# Antibody Fv variants against a PilZ domain-containing protein

This site on a PilZ domain-containing protein poses a problem of mixed chemistry. Exposed leucines on strands and a helix lie among lysines, glutamates and glutamines, so a binder has to cover nonpolar surface while accommodating polar groups that are costly to take out of water.

Target sequence: MIELRKSPRITVTWRAGVKLPDGKLVLAKLVNISAEGVLLHTTENLIPQRSYPMLIEIPGIFQESQIYKVSCKGTIRHAILSGEVYHVGIQLSEMSELHTELVTAWISKTAHLS

Starting Fv: VH: QVQLQESGPGLVKPSETLSLTCTVSGFSLSENELHWVRQAPGKGLEWLGVIDIFDTTSYNTPFTSRLTISVDTSKNQFSLKLSSVTAADTAVYYCARNGYILDFHWGQGTLVTVSS VL: EIVLTQSPDFQSVTPKEKVTITCRASQSIFRALHWYQQKPDQSPKLLIKHASTLESGIPSRFSGSGSGTDFTLTINSLEAEDAATYYCQQALVFPFTFGQGTKLEIK

The prefixes H: and L: mark the binder's heavy and light chains, and residues without a prefix belong to the target. Numbering is sequential along each chain. All structures and binding changes here come from a computational model that evaluates predicted interfaces, and none is measured.

## H:F54L and L:A32G

With H:F54L in CDR-H2 and L:A32G in CDR-L1, the candidate scores far above the starting design. H:L54 keeps the phenylalanine's contacts with G17, L25 and L55 but gives up V18, while L:G32 largely withdraws from L98. Nearby, H:D52 now rests against L55, and H:I53 against P53 and M54. The smaller leucine may let CDR-H2 settle closer to the strands, although neither mutation is tested alone. Both are carried forward.

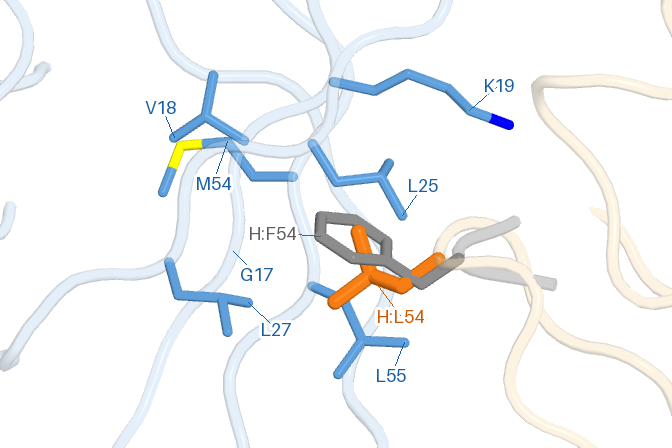
H:F54L beside G17, V18, L25 and L55, with the old side chain gray, the new one orange and target residues blue. Only one of the repeated predictions is pictured each time, with dashes for its possible hydrogen bonds; the description keeps to bonds found in a majority of the models.

## H:I101Q

H:I101Q in CDR-H3 makes predicted binding stronger than that of the best design so far. The isoleucine only grazes S96, whereas the glutamine lies loosely along E94 through E97, and L:R31 gains contact with L98. An amide plausibly suits this polar stretch better than a hydrocarbon does. The mutation is kept.

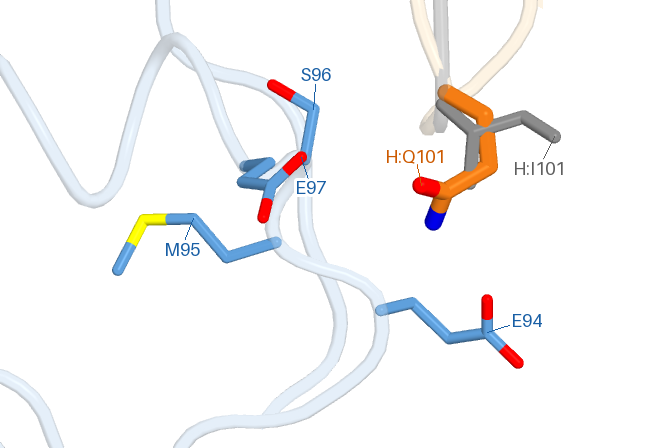
H:I101Q with target residues E94, M95, S96 and E97.

## H:L54G and L:F30L

Combining H:L54G with L:F30L gives a candidate that scores below the best design so far. Glycine retains only a faint touch on L25 and L55, and the contacts of H:D52 with L55, H:I53 with M54 and L:R31 with L98 disappear. In CDR-L1, L:L30 meets E101 and L102 where the ring meets L102 and A105. Uncovering the strand leucines is a likely cost, but either mutation could contribute. Neither is retained.

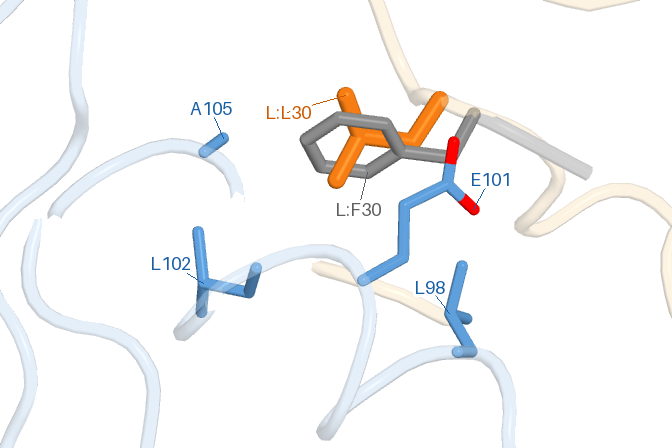
L:F30L with L98, E101, L102 and A105 of the target.

## H:Y100F and H:L102D

The CDR-H3 pair H:Y100F and H:L102D leaves predicted binding about the same. H:F100 lies across S71, C72, K73 and E94 just as the tyrosine does. H:D102 loses most of the leucine's contact with S96, L98 and H99, and L:R31 leaves L98, while H:S30 gains side contact with K19. The contacts do not explain why trading a buried-looking leucine for a charge costs so little. The pair is not adopted.

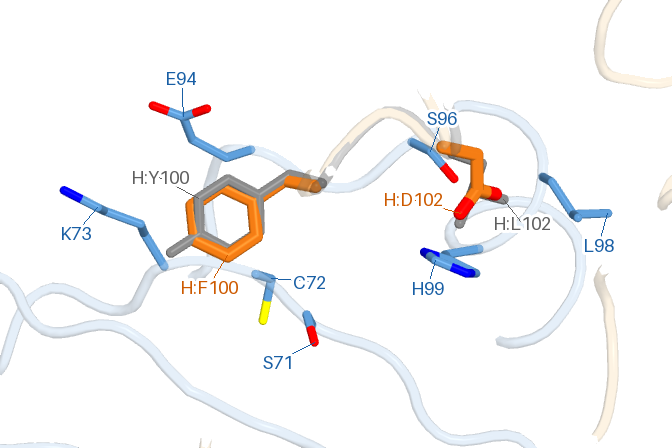
H:Y100F and H:L102D with S71, K73, E94, S96, L98 and H99.

## H:I53V

H:I53V scores about level with the best design so far. Valine preserves the backbone hydrogen bond to K19 and the contact with P53, and exchanges M54 and L55 for S71. H:L54 picks up V18, while losses elsewhere include the salt bridge from H:D52 to K69. CDR-H2 appears able to adjust around a slightly shorter branched side chain. Isoleucine stays.

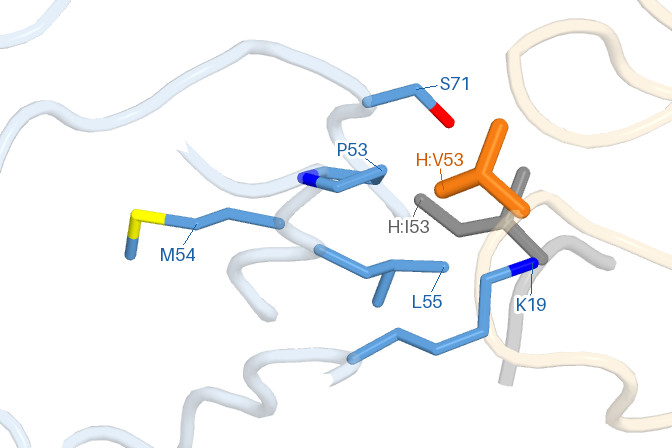
H:I53V among K19, P53, M54, L55 and S71.

## H:L54T

Predicted binding is weaker with H:L54T than for the best design so far. Threonine still reaches L25 and L55 but not G17, and L:H50 loses contact with L98. Being shorter and more polar, threonine probably covers this nonpolar patch less well than leucine, which remains in place.

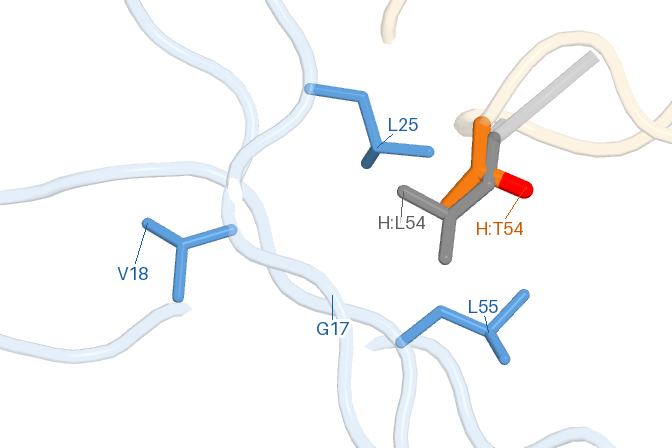
H:L54T with target residues G17, V18, L25 and L55.

## H:T56S and H:Y100W

The candidate carrying H:T56S and H:Y100W comes out far behind the best design so far in the prediction. At H:56 in CDR-H2, both threonine and serine merely brush K69. Tryptophan at H:100 keeps E94 but loses S71, C72 and K73. This suggests that the larger ring fits poorly against the strand, though the pairing leaves its share uncertain. Both mutations are dropped.

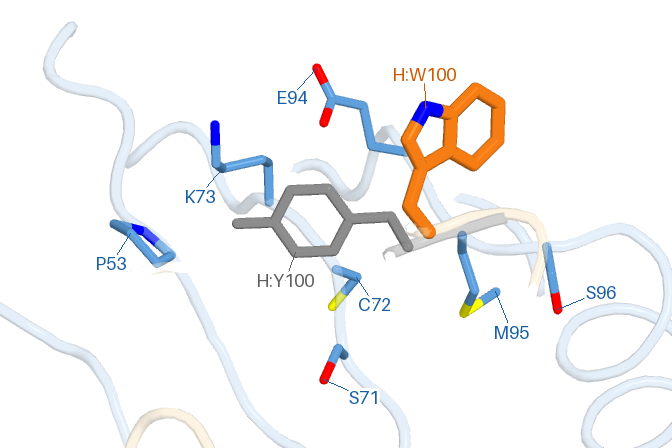
H:Y100W in the region of S71, C72, K73 and E94.

## L:H50D and L:A91V

L:H50D in CDR-L2 and L:A91V in CDR-L3 together come out ahead of the best design so far in the prediction. The aspartate gives up the histidine's contact with L98 and sits near E97, a normally unfavorable meeting of like charges. L:V91 just reaches L98, where alanine has no steady contact. Elsewhere, L:R31 gains contact with E97, L:L92 with L102 and H:S30 with K19. The mutated residues' own contacts do not explain the result, so the benefit may be indirect. Both are carried forward.

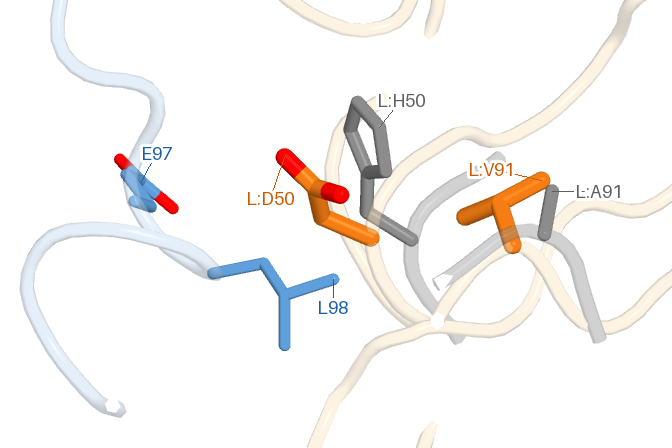
L:H50D and L:A91V with target residues E97 and L98.

## H:Y100F and L:L92V

Pairing H:Y100F with L:L92V makes no appreciable difference to predicted binding. The phenyl ring keeps the tyrosine's partners, and L:V92 holds Y68 and L98 but falls short of L102. L:R31 loses packing against E97 and L98, perhaps offset by new contacts from L:S28 to F62 and H:E31 to K73. The best design so far is unchanged.

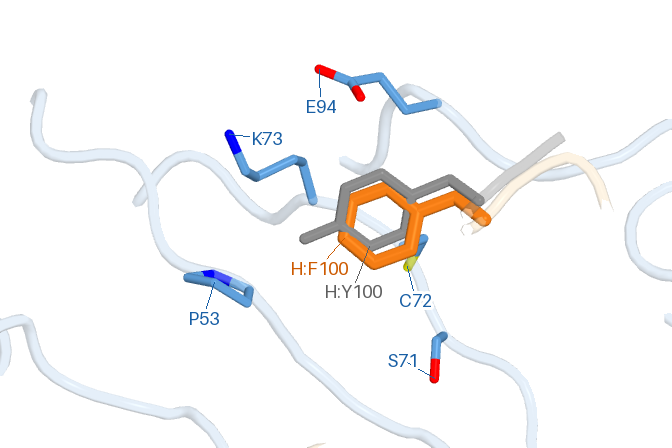
H:Y100F with P53, S71, C72, K73 and E94.

## L:L92N and L:V93I

With L:L92N and L:V93I in CDR-L3, the candidate scores on a par with the best design so far. Asparagine loses L102, stays against Y68 and L98, and adds a hydrogen bond to Y68. Isoleucine extends the valine's reach from Q66 and Y68 to I67. L:F30 gains L98 as L:R31 loses packing there and at E97. These exchanges seem to balance, and neither mutation is kept.

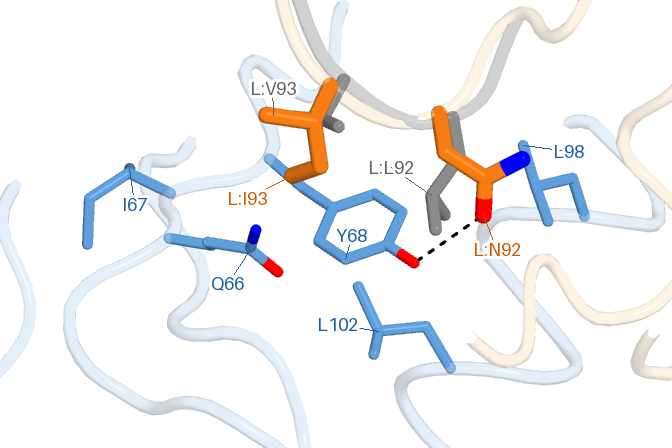
L:L92N and L:V93I with Q66, I67, Y68, L98 and L102.

## H:I53Y and L:Q27K

Predicted binding is much weaker when H:I53Y and L:Q27K are added to the best design so far. The tyrosine keeps the backbone hydrogen bond to K19 but abandons P53, M54 and L55 for S71. In CDR-L1, lysine keeps the glutamine's hydrogen bond to Q63 and loses the one to Q66. L:F94 also comes away from K69. Since valine is tolerated at H:53, the ring may simply be too bulky, but the added charge at L:27 could also matter. Both are discarded.

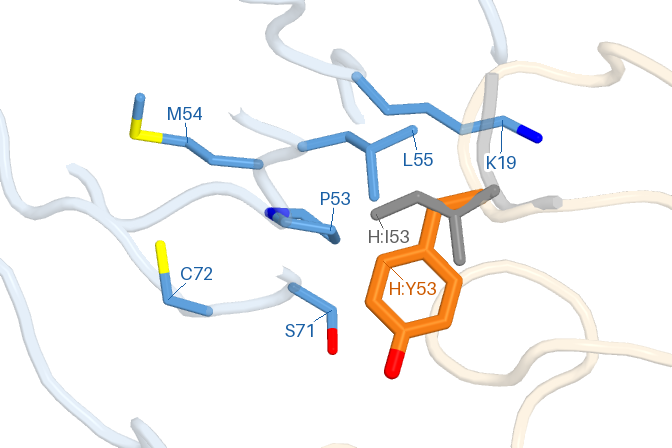
H:I53Y with target residues K19, P53, M54, L55 and S71.

## H:D52E and H:Y100S

H:D52E together with H:Y100S scores below the best design so far. The longer acid stays against L55 but loses the salt bridge to K69. Serine touches S71 and hydrogen bonds to the E94 backbone, leaving C72 and K73 without the ring's cover. The same salt bridge disappears with H:I53V at no evident cost, which hints that the missing ring matters more, without proving it. Neither mutation goes forward.

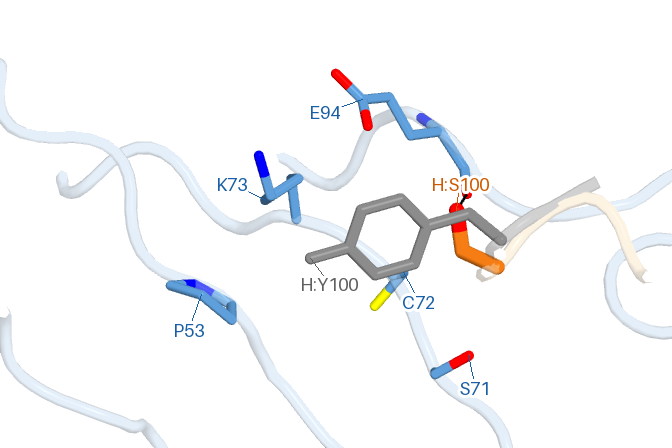
H:Y100S with P53, S71, C72, K73 and E94 of the target.

## H:Y100F

On its own, H:Y100F comes out about even in the prediction. Phenylalanine maintains contact with S71, C72, K73 and E94 and adds P53, while the hydrogen bond from H:Q101 shifts to the backbone of E94. The tyrosine hydroxyl therefore appears dispensable. H:Y100 is retained.

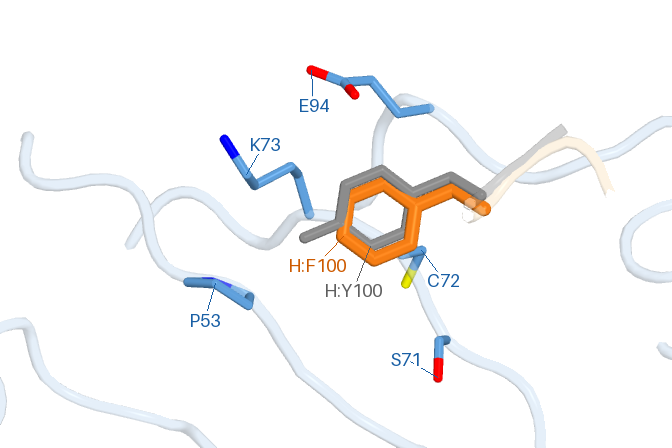
The single mutation H:Y100F beside P53, S71, C72, K73 and E94.

## L:L92I

Predicted binding holds roughly steady with L:L92I. Like leucine, isoleucine spans Y68, L98 and L102, so the branching pattern seems unimportant here. CDR-L1 gains contacts with the target loop at I61 and F62, while L:R31 loses packing against E97 and L98. Leucine stays.

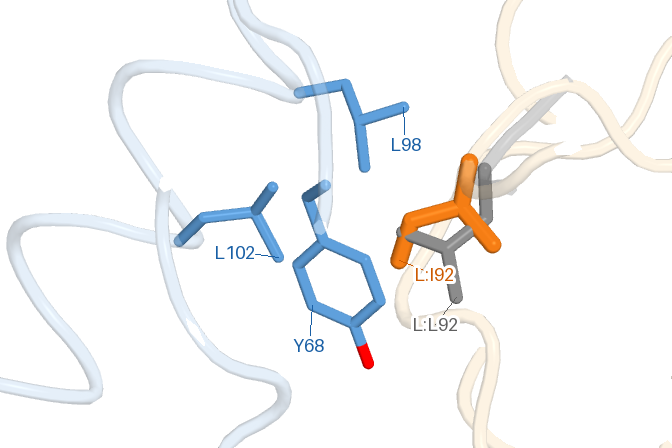
L:L92I with target residues Y68, L98 and L102.

## L:Q27N

The L:Q27N candidate scores about the same as the best design so far. The shorter amide loses the hydrogen bonds to Q63 and Q66 and has no lasting contact with the target. Those bonds probably add little, as is common when water can take their place. The mutation is not adopted.

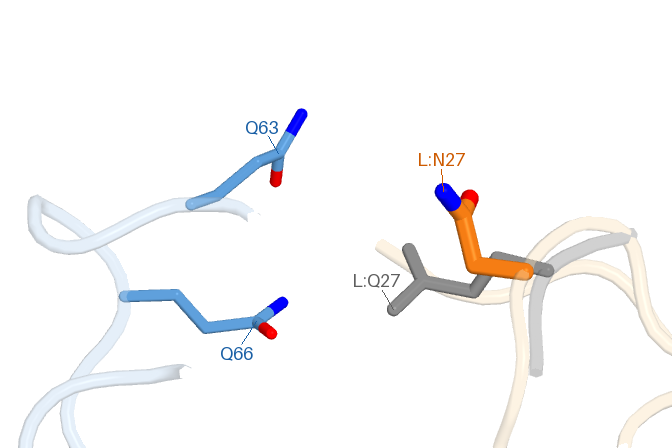
L:Q27N with target residues Q63 and Q66.

## H:D52F and L:V91Y

H:D52F and L:V91Y put the candidate far behind the best design so far in the prediction. Phenylalanine lies against L55 and K69 but cannot pair with the lysine's charge, and tyrosine presses on L98 where valine only skims it. Some contacts form elsewhere, including a hydrogen bond from H:E33 to S71, but packing is lost between H:S30 and K19, H:I53 and L55, and L:R31 and E97. Either ring may crowd its neighbors, and covering K69 without a countercharge may add a penalty. Both are rejected.

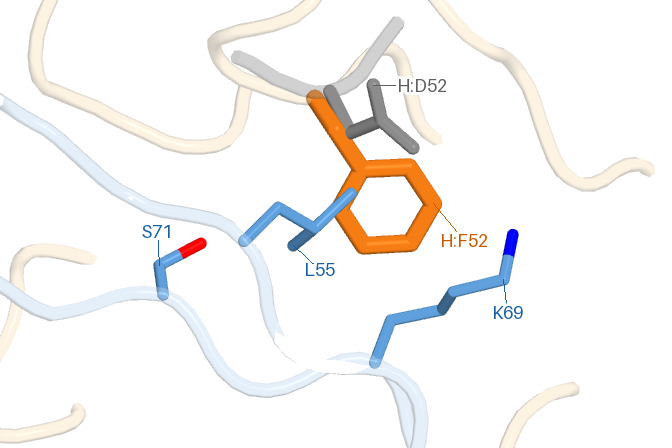
H:D52F with target residues L55, K69 and S71.

## H:F54L, H:I101Q, L:A32G, L:H50D and L:A91V combined

The best design overall carries these five mutations. It scores far above the starting design, and its interface is predicted with confidence.

Final Fv: VH: QVQLQESGPGLVKPSETLSLTCTVSGFSLSENELHWVRQAPGKGLEWLGVIDILDTTSYNTPFTSRLTISVDTSKNQFSLKLSSVTAADTAVYYCARNGYQLDFHWGQGTLVTVSS VL: EIVLTQSPDFQSVTPKEKVTITCRASQSIFRGLHWYQQKPDQSPKLLIKDASTLESGIPSRFSGSGSGTDFTLTINSLEAEDAATYYCQQVLVFPFTFGQGTKLEIK

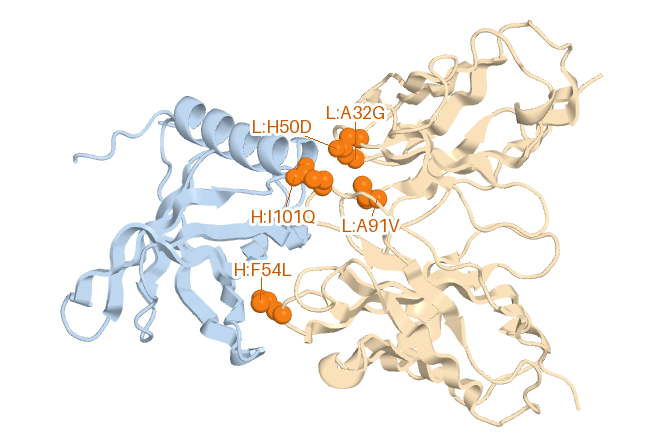
The whole final complex, with the target pale blue, the binder pale orange and side chains that differ from the start as orange spheres.

## What this target wants from a binder

On the strands around G17, P53 and L55, the predictions favor medium-sized aliphatic side chains: leucine at H:54 and isoleucine or valine at H:53. Acids border this patch in the final model, with H:E31, H:D52 and H:D55 paired to K73, K69 and K19 respectively. Across S71, C72 and K73, the preferred residue at H:100 has a single aromatic ring, either tyrosine or phenylalanine. Beside it, glutamine is favored over isoleucine at H:101, near E94.

The helix at L98 and L102 is covered by H:L102, L:F30 and L:L92, while L:R31 pairs with E97 and E101. The predictions favor L:D50 with L:V91, and L:G32 with H:L54, as tested pairs. They leave room for variation at L:92, L:93 and H:102, and do not depend on the hydrogen bonds of L:Q27.

Threonine is disfavored at H:54. On the less certain evidence of paired mutations, the predictions also argue against glycine there, tryptophan or serine at H:100, and aromatic rings at H:52, H:53 or L:91.